A phenylalanine sits on a helix near the middle of this target's binding site, with charged helical residues, strands and loops around it. The target is an RCK C-terminal domain-containing protein from Actinomycetota, possibly just one domain of it, and the binder is a 73-residue minibinder.

Target sequence: MDVKEVLLPGVGLRYEFTSRKGDRIGIIARRSGDFDVVVYARDDPDWAQPVFCLTDDEAEAVAQILGAPRIAERFTELASEVPGLETRQVRIAPESLFVDRPLGDTHARTRTGASIVAIVRDEDVVVSPGPAEPLRARDVLIVIGTEEGIAGVEQIIDKG

Starting design: STFSLSFKEKFKNPEARKLFEELFDLLLEGDPAKLEKFKDIVERLKKIFGPHGFPMRFFLNVLQKTFERVGQY

The predicted pose of the binder on its target:
Amino acid sequence: MDVKEVLLPGVGLRYEFTSRKGDRIGIIARRSGDFDVVVYARDDPDWAQPVFCLTDDEAEAVAQILGAPRIAERFTELASEVPGLETRQVRIAPESLFVDRPLGDTHARTRTGASIVAIVRDEDVVVSPGPAEPLRARDVLIVIGTEEGIAGVEQIIDKG
Amino acid sequence: STFSLSFKEKFKNPEARKLFEELFDLLLEGDPAKLEKFKDIVERLKKIFGPHGFPMRFFLNVLQKTFERVGQY
């Protein structure tokens, strides 16, 4: 997909691309932080039809919705760019002592220095889980830290 | 996968690379007293990535929320 960037002096940046179905889409990132989404008329390429506007907070929510399903892939990519940093998916085995117990019972962050940034559960993702989040059999923890720290999380989950 | 080249290109910026390294050092250290410094680094990275960096902003927000929970488990 080829995205064009056009600086709009005094307004912001306009991004343009054509969707697979042929819609010419414009996204205007205003200096205010707002985003305007438009579709250009097929029979008048100079006329843009407004579709919706997002505040900065609303655009952040959309980014979360679109980003959460790919969270493991993206953190792995991020970690690959920082020496000494690893990302690993740690599955909760059905036999784990932590099944149906809160994440906080592991003391995983405190014991290892590694961070659990997400839990992948069936078709859902629990982003930035808190200590009260129950762990379930077959959950996949997205863990970021040093190799040693991540191995420590695996040992905790396996042995207690 | 459209985002892999985007993240790699962002790390070619020396300022962004240094800020990410500092961010992860803070995360690994896990000192709750460093929360305001962590937030400052997140905001500086968001400025580097600009308005079109929403995928990276999402992951920076995840890291910040994760840091806010340091010491809770």
């Amino acid at each position: 997909m080829d995205v064009k960037e056009v600086l709009l002096p005094g307004v912001g940046l306009r991004y343009e691309f054509t969707s697979r179905k042929g819609d010419r889409i414009g996204i205007i990132a205003r200096r205010s932080g707002d985003f305007d989404v438009v579709v250009y008329a097929r029979d008048d390429p100079d006329w843009a039809q407004p579709v919706f506007c997002l505040t900065d907070d609303e655009a952040e929510a959309v980014a979360q919705i679109l980003g959460a399903p790919r969270i493991a892939e993206r953190f792995t990519e991020l970690a690959s760019e920082v020496p000494g940093l690893e990302t690993r998916q740690v599955r909760i085995a059905p036999e784990s002592l932590f099944v149906d117990r809160p994440l906080g019972d592991t003391h995983a962050r405190t014991r290892t220095g590694a961070s659990i940034v997400a839990i992948v559960r069936d078709e859902d993702v629990v982003v930035s889980p808190g200590p009260a989040e129950p762990l379930r059999a077959r959950d996949v923890l997205i863990v970021i830290g040093t190799e040693e720290g991540i191995a420590g999380v695996e040992q905790i989950i396996d042995k207690g | 996968s459209t985002f892999s080249l985007s993240f790699k290109e962002k790390f070619k910026n020396p300022e962004a690379r240094k800020l990410f390294e500092e961010l992860f050092d803070l995360l690994l250290e896990g000192d709750p007293a460093k929360l305001e410094k962590f937030k400052d680094i997140v905001e500086r990275l968001k400025k580097i990535f600009g308005p079109h960096g929403f995928p990276m902003r999402f992951f920076l927000n995840v890291l910040q929320k994760t840091f806010e929970r340091v010491g809770q488990y």

Every structure and outcome here is computed, and none is measured. Each design is compared with the parent sequence, the best so far, whose mutations carry forward. Mutated residues are the binder's, and the residues they touch are the target's.

## Design 1

Binder Phe7, in helix 1, lies against target Arg74. In helix 4, Val62 touches target Phe75 and Val127, and Arg69 hydrogen-bonds to the Ser128 backbone. Do Phe7 to Leu, Val62 to Ala and Arg69 to Glu reduce predicted binding?

Result: Yes, they reduce it. Leu7 shifts to target Leu78 and Glu81, Ala62 loses both nonpolar contacts, and Glu69 loses the hydrogen bond. Alanine may be too short to fill valine's place.

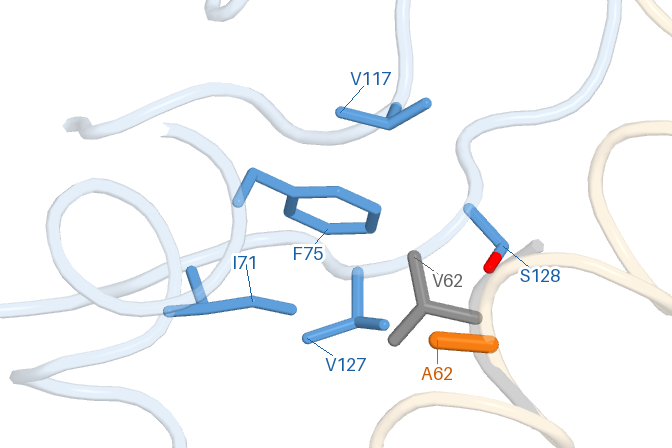
Val62 to Ala near target Phe75, Val127 and Ser128, with the old side chain gray, the new one orange and target residues blue. These views use one predicted model apiece and draw its polar contacts as dashes; the description keeps to bonds found in a majority of the models.

## Design 2

Loop residue Ser4 grazes target Arg74 and Glu77, Arg17 in helix 2 hydrogen-bonds to the Glu81 backbone, and Asn61 in helix 4 bonds to Glu60. What is the expected outcome of Ser4 to Tyr, Arg17 to Tyr and Asn61 to His?

Result: Probably greatly diminished binding. No reliable complex emerges, perhaps because two polar links to target glutamates are disturbed together.

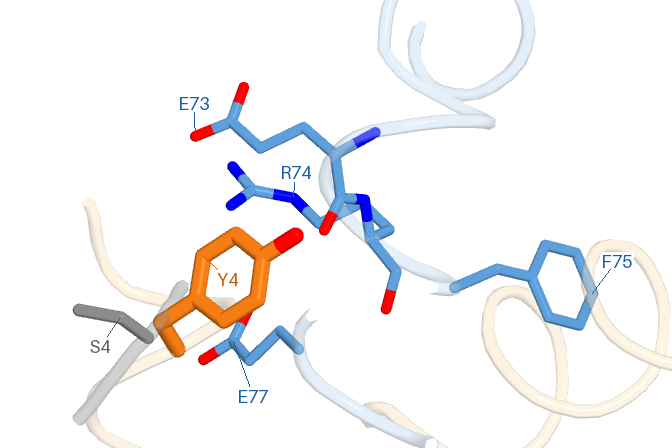
Ser4 to Tyr, laid onto the parent's pose, near target Arg74 and Glu77.

## Design 3

Loop residues His52 and Gln72 touch target Tyr15 and Pro131, respectively. Phe54, in helix 4, rests on target Phe35, Ala59, Glu60 and Ala63. Do His52 to Ile, Phe54 to Tyr and Gln72 to Glu make a better predicted binder?

Result: No, it is on par with the parent, which stays. Ile52 touches Tyr15 but loses histidine's hydrogen bond to it, while Tyr54 keeps the ring's contacts and adds a bond to target Asp56. These changes may offset each other.

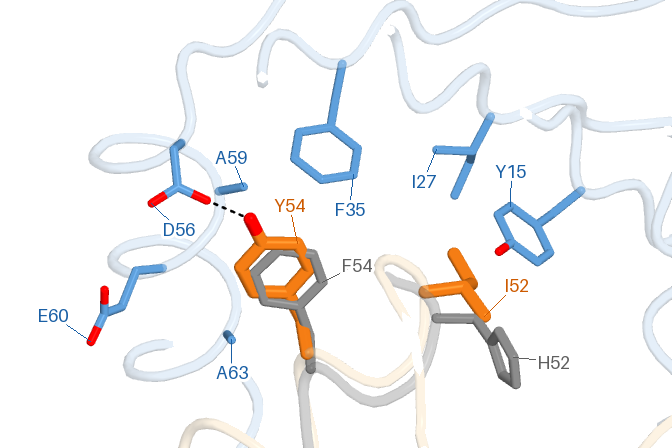
Phe54 to Tyr and His52 to Ile near target Tyr15, Phe35 and Asp56.

## Design 4

In helix 2, Arg17 bonds to target Glu81 and the Leu27 backbone to Arg109. Phe54 meets target Phe35, and Arg69 meets Ser128. Would Arg17 to Gln, Leu27 to Asp, Phe54 to Leu and Arg69 to Ser be a predicted step backward?

Result: Yes, modelled binding worsens sharply. The binder has no dependable placement, so contacts cannot separate the four effects.

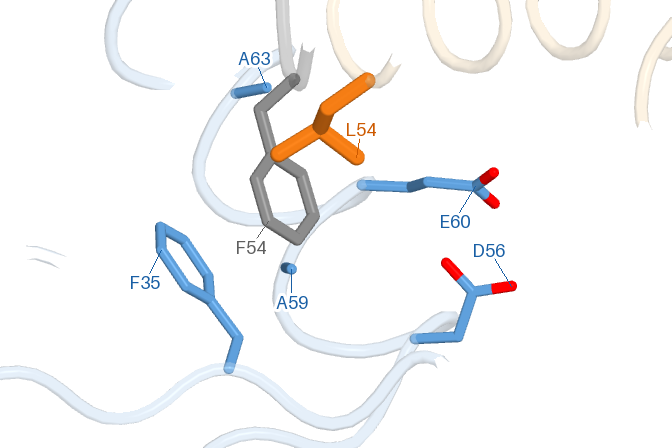
Phe54 to Leu near target Phe35, Ala59 and Ala63.

## Design 5

Loop residue Thr2 has no lasting contact, Thr66 in helix 4 brushes the target strand from Ser115 to Val117, and Gln72 touches Pro131. Do Thr2 to Gln, Thr66 to Asn and Gln72 to Val represent a predicted improvement?

Result: No, a regression. Asn66 settles against target Ser115, but binder Val62 loses its contact with Val127 and its backbone bond to Ser128. Helix 4 may sit less snugly.

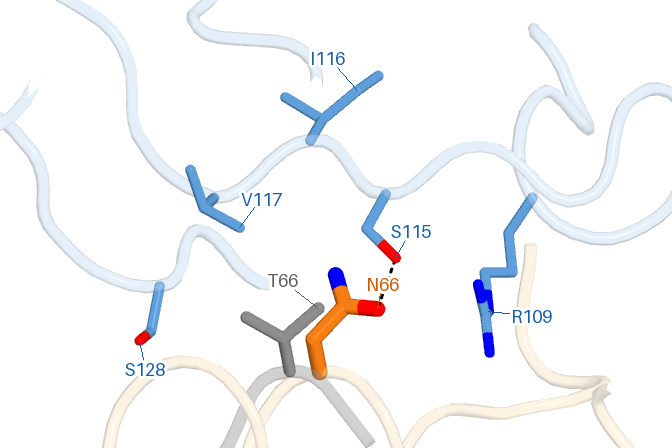
Thr66 to Asn near target Ser115, Val117 and Ser128.

## Design 6

Arg17 bonds to target Glu81, while Val70 and Gln72, in the binder's tail, touch Arg109 and Pro131. With Arg17 to His, Val70 to Tyr and Gln72 to Val, is the design expected to bind worse than the parent?

Result: Yes, it is worse. The tail keeps its partners, but His17 hardly reaches Glu81. Losing arginine's length and charge is a plausible cause.

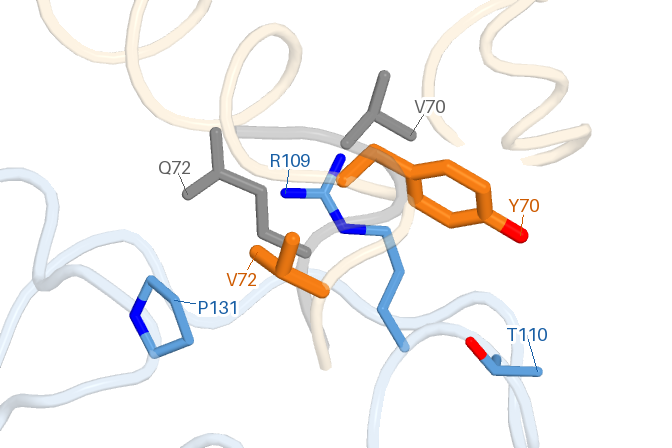
Val70 to Tyr and Gln72 to Val near target Arg109 and Pro131.

## Design 7

Phe7 touches target Arg74, and Phe59, in helix 4, nestles against Ile71, Arg74 and Phe75. Arg69 and Gln72 line the target loop from Ser128 to Pro131. Do Phe7 to Ser, Phe59 to Asp, Arg69 to Tyr and Gln72 to Tyr reduce predicted binding?

Result: Yes, greatly, and the model finds no convincing arrangement. Asp59 is a suspect, since burying a charge against nonpolar residues is costly.

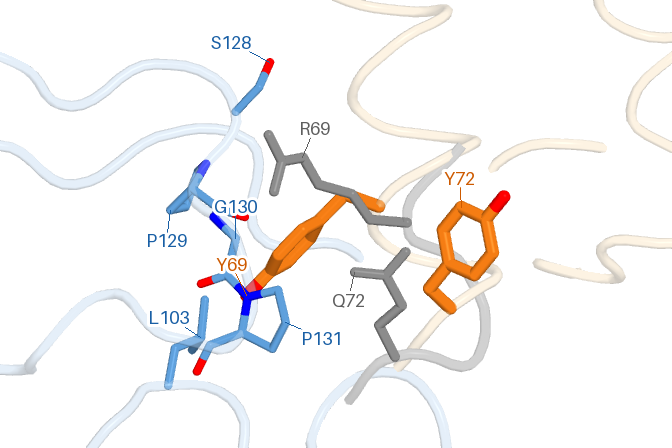
Arg69 to Tyr and Gln72 to Tyr, laid onto the parent's pose, beside target Ser128 to Pro131.

## Design 8

In helix 2, Phe20 touches target Leu78, and Leu28 touches Gly145 and Thr146. In helix 4, Val62 and Leu63 share target Phe75. What is the expected outcome of Phe20 to Leu, Leu28 to Met, Val62 to Ala and Leu63 to Pro?

Result: Probably much weaker binding, with no trustworthy complex. Proline may break helix 4, and the smaller residues at 20 and 62 may leave gaps.

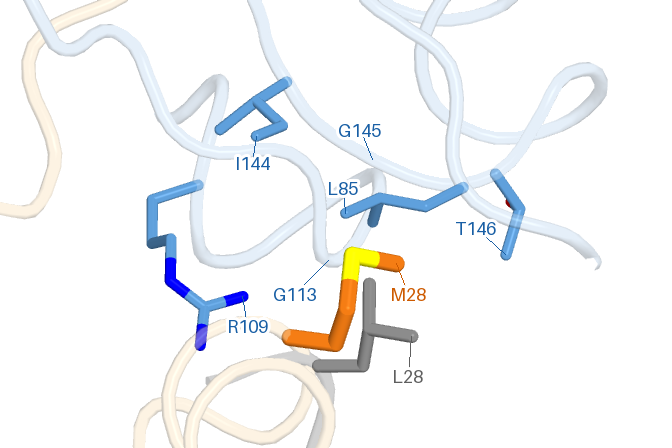
Leu28 to Met, laid onto the parent's pose, near target Gly145 and Thr146.

## Design 9

Thr2 has no regular partner, Glu29 in helix 2 grazes target Arg109, and Arg69 bonds to Ser128 while touching Pro129 and Gly130. Do Thr2 to Asn, Glu29 to Lys and Arg69 to His make a better predicted binder?

Result: Yes, it is the better binder in the model and becomes the parent. Asn2 hydrogen-bonds to target Asp2 and the Met1 backbone, and binder Ser4 gains a bond to Glu77. Lys29 makes no lasting contact, and His69 gives up Ser128 to lie on Gly130 and Pro131. The new bonds may explain the gain, though no mutation is tested alone.

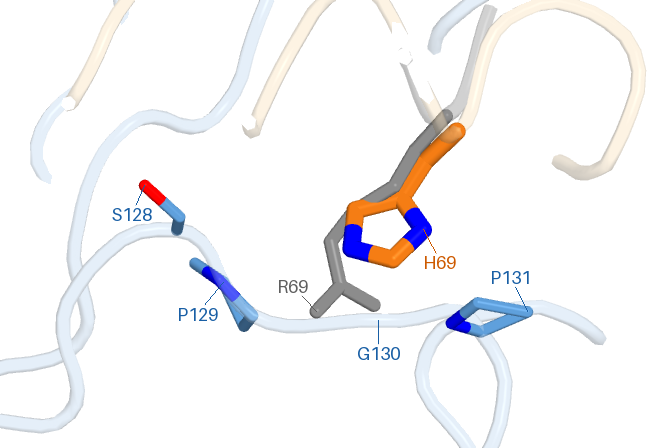
Arg69 to His beside target Ser128, Pro129, Gly130 and Pro131.

## Design 10

Loop residue Phe3 touches target Arg74. In helix 4, Phe58 covers target Gln64, Gly67 and Ile71, while Phe59 and Leu63 meet Phe75. Would Phe3 to Leu, Phe58 to Asp, Phe59 to Tyr and Leu63 to Phe be a predicted step backward?

Result: Yes, a large one, leaving the binder's position uncertain. Charge at 58 and added bulk around target Phe75 could both disrupt packing.

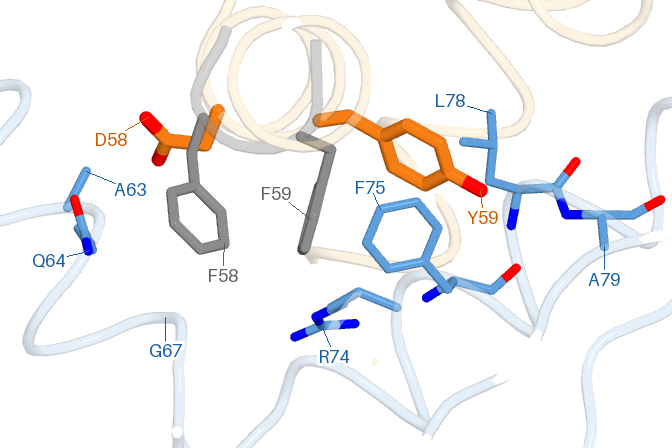
Phe58 to Asp and Phe59 to Tyr, laid onto the parent's pose, near target Gln64, Gly67 and Phe75.

## Design 11

Arg17 now forms a salt bridge with target Glu81, Asn61 bonds to Glu60, and Val62 fits against Phe75 and Val127. Do Arg17 to Gln, Asn61 to Val and Val62 to Leu represent a predicted improvement?

Result: No, a severe regression without a credible complex. Glutamine cannot form the salt bridge, valine's side chain cannot hydrogen-bond, and leucine may crowd position 62.

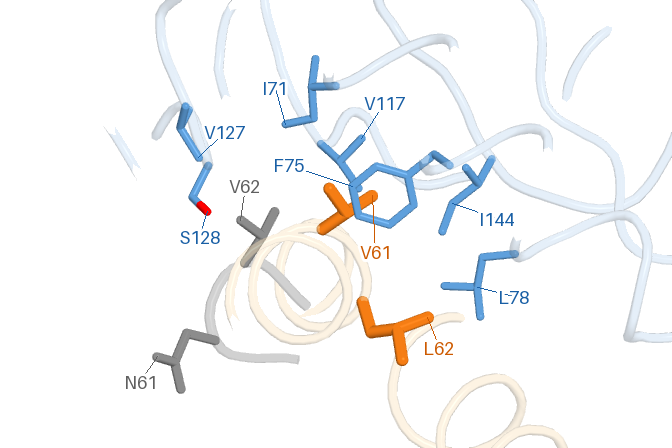
Val62 to Leu and Asn61 to Val, laid onto the parent's pose, near target Phe75, Val127 and Ser128.

## Design 12

Phe7 now touches target Leu78. Lys8 in helix 1 brushes target Glu81, Glu21 in helix 2 brushes Val82 and Pro83, and Phe67 in helix 4 has no steady partner. With Phe7 to Leu, Lys8 to Arg, Glu21 to His and Phe67 to Asp, is predicted binding worse?

Result: Yes, far worse, with no settled placement. These sparse contacts do not explain it, though Phe67 might support the binder's own fold.

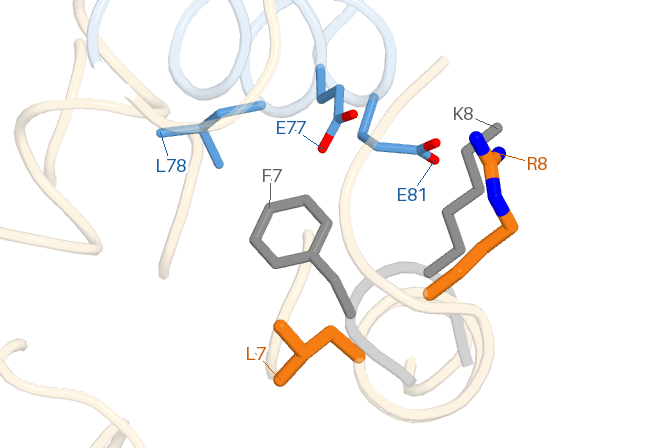
Phe7 to Leu and Lys8 to Arg, laid onto the parent's pose, near target Leu78 and Glu81.

## Design 13

Glu21 skims target Val82, Phe54 spans Phe35, Ala59, Glu60 and Ala63, and Gln72 touches Pro131. Do Glu21 to Lys, Phe54 to Ile and Gln72 to Lys reduce predicted binding?

Result: Yes, they reduce it. Lys72 still touches Pro131, but Ile54 keeps only Phe35. A ring, as with the earlier tyrosine, may cover this patch better.

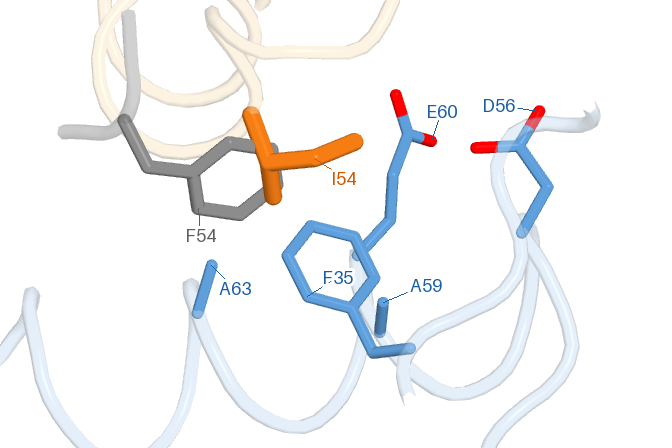
Phe54 to Ile near target Phe35, Ala59, Glu60 and Ala63.

## Design 14

His52 touches target Leu13 and Ala29, and Phe59 meets Ile71, Arg74 and Phe75. Terminal Tyr73 lies among target Leu103, Gly104, Arg109 and Pro131, with backbone bonds to Arg109 and Thr110. What is the expected outcome of His52 to Met, Phe59 to Trp and Tyr73 to Ala?

Result: Probably diminished binding. Met52 loses a backbone bond to target Tyr15 and Trp59 adds Gly67, while Ala73 only grazes Pro131. Losing the tail's anchor is the likeliest cause.

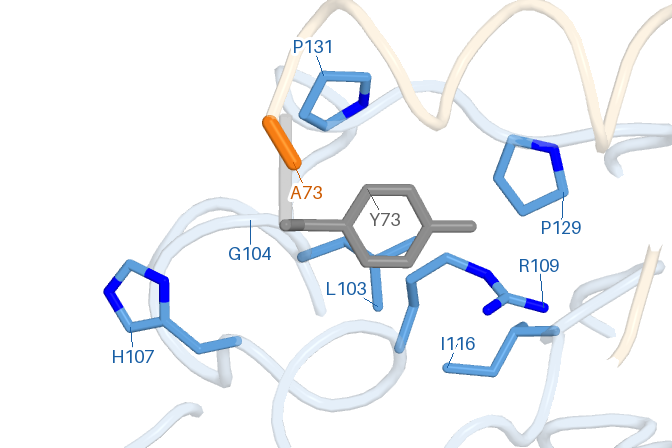
Tyr73 to Ala near target Leu103, Gly104, Arg109 and Pro131.

## Design 15

Ser4 bonds to target Glu77, Phe58 covers Gln64, Gly67 and Ile71, and Lys65 in helix 4 touches Ser128. Do Ser4 to Asn, Phe58 to Leu and Lys65 to Thr make a better predicted binder?

Result: No, a much poorer one. Thr65 keeps its contact, but Asn4 loses its bond and Leu58 reaches only target Ala63 and Gln64. Glycine has no side chain, so Gly67 may leave a hollow that suits a flat ring.

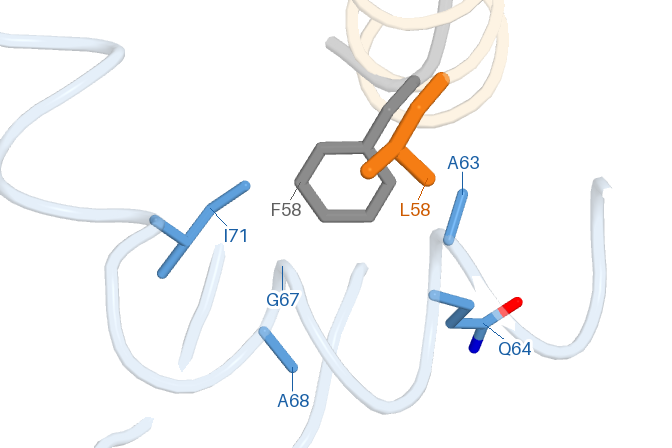
Phe58 to Leu near target Ala63, Gln64, Gly67 and Ile71.

## Design 16

Phe20 rests on target Leu78, Phe54 on the Phe35 patch, and Phe58 over Gly67. Would Phe20 to Tyr, Phe54 to Met and Phe58 to Ala be a predicted step backward?

Result: Yes, modelled binding worsens. Tyr20 keeps Leu78, but Met54 loses target Ala63 and Ala58 loses Gly67 and Ile71. Thinner packing probably outweighs a new salt bridge from binder Lys46 to target Glu60.

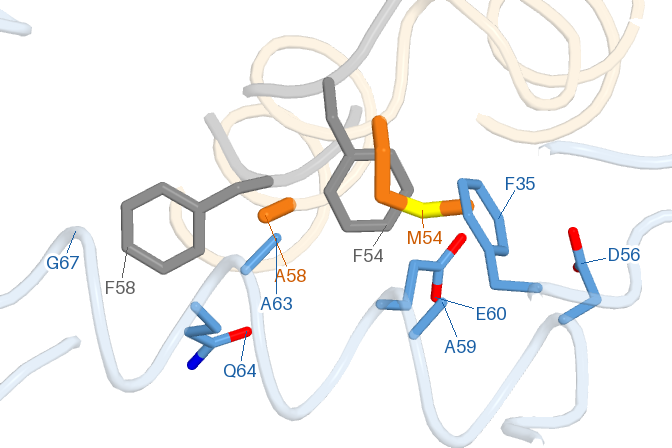
Phe54 to Met and Phe58 to Ala near target Phe35, Ala63 and Gly67.

## Design 17

Phe3 touches target Arg74, Arg17 pairs with Glu81, loop residue Pro51 has no steady contact, and Phe58 covers Gly67. Do Phe3 to Leu, Arg17 to Leu, Pro51 to Gln and Phe58 to Tyr represent a predicted improvement?

Result: No, a large regression. Leu3 and Leu17 lose their partners, and Gln51 only skims the target. Tyr58 meets target Ala63 and Gln64 instead of Gly67 and Ile71, suggesting that even an added hydroxyl fits poorly.

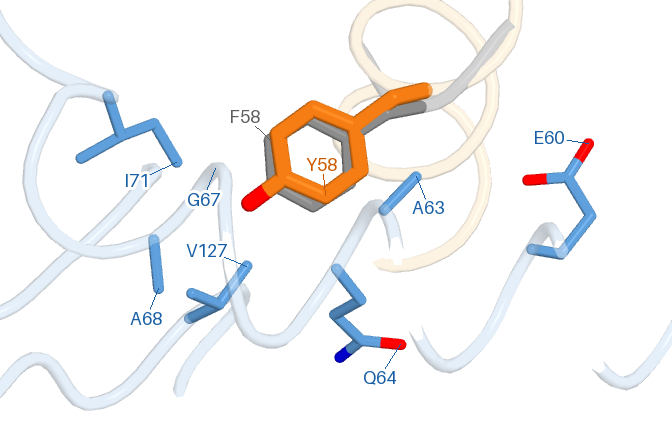
Phe58 to Tyr near target Ala63, Gln64, Gly67 and Ile71.

## Design 18

Phe20 touches target Leu78, Phe58 reaches Gly67 and Ile71, and Val62 meets Phe75 and Val127. With Phe20 to Arg, Phe58 to Met and Val62 to Arg, is predicted binding worse than the parent's?

Result: Yes, far worse. Arg20 gains a salt bridge with target Glu81 and Arg62 extends to Gln64, but Met58 touches only Ala63. The added contacts probably cannot repay the lost ring packing and two charges on nonpolar surfaces.

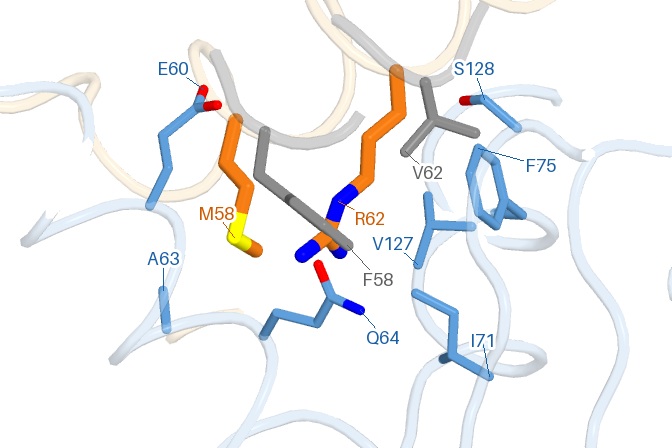
Val62 to Arg and Phe58 to Met near target Ala63, Gln64, Phe75 and Val127.

## Design 19

Phe7 touches target Leu78, and His52 touches Leu13, Tyr15 and Ala29. In helix 4, Pro55 has no steady partner, and Phe59 meets target Ile71, Arg74 and Phe75. Do Phe7 to Pro, His52 to Phe, Pro55 to Met and Phe59 to Ile reduce predicted binding?

Result: No, they increase it, and all four are kept. Phe52 spreads over target Leu13, Arg14, Tyr15, Ile27, Ala29 and Phe35, while Met55 reaches Ala63, Gly67 and Arg74. Pro7 loses contact, and Ile59 retains Arg74 and Phe75. The added nonpolar packing at 52 and 55 probably outweighs the losses, though neither is tested alone.

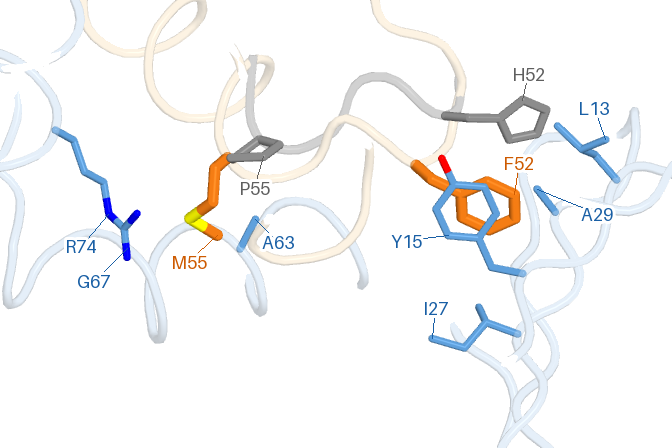
His52 to Phe and Pro55 to Met near target Leu13, Tyr15, Ile27, Ala63 and Arg74.

## What the predictions favor

The best design overall is design 19, which also carries the mutations of design 9. It is predicted to bind far better than the starting design, with a confidently modelled interface.

Final design: SNFSLSPKEKFKNPEARKLFEELFDLLLKGDPAKLEKFKDIVERLKKIFGPFGFMMRFILNVLQKTFEHVGQY

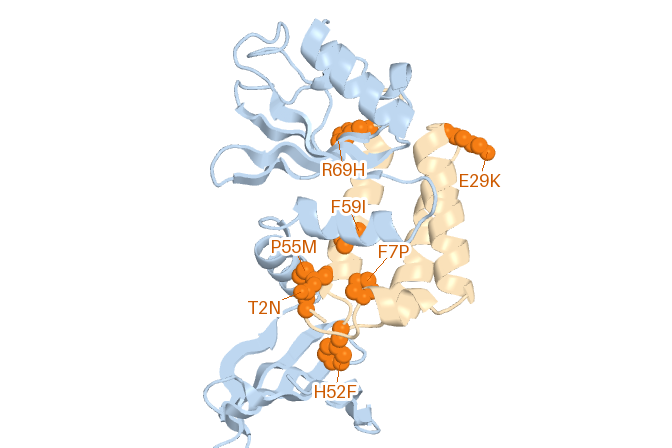
The whole final complex, with the target pale blue, the binder pale orange and side chains that differ from the start as orange spheres.

The predictions favor broad nonpolar coverage, although mutations always come in groups, so each preference is an inference. Binder helix 4 carries the center, with methionine at 55 and phenylalanine at 58 over target Gly67, and compact hydrophobic residues at 59, 62 and 63 around target Phe75. Binder Phe52 covers the target's strands, an aromatic ring at 54 meets Phe35, Phe20 and Phe24 meet Leu78, and Tyr73 anchors the tail beside Arg109.

At the edges, the models favor keeping binder Arg57 and Asn61 near target Asp56 and Glu60. Arg17 also looks worth retaining, since every design replacing it fares worse, although it has no clear contact in the final complex.

The predictions argue against charges at binder positions 20, 58, 59 and 62, proline at 63, a small side chain at 73, and any of the tested replacements for Phe58 or Val62.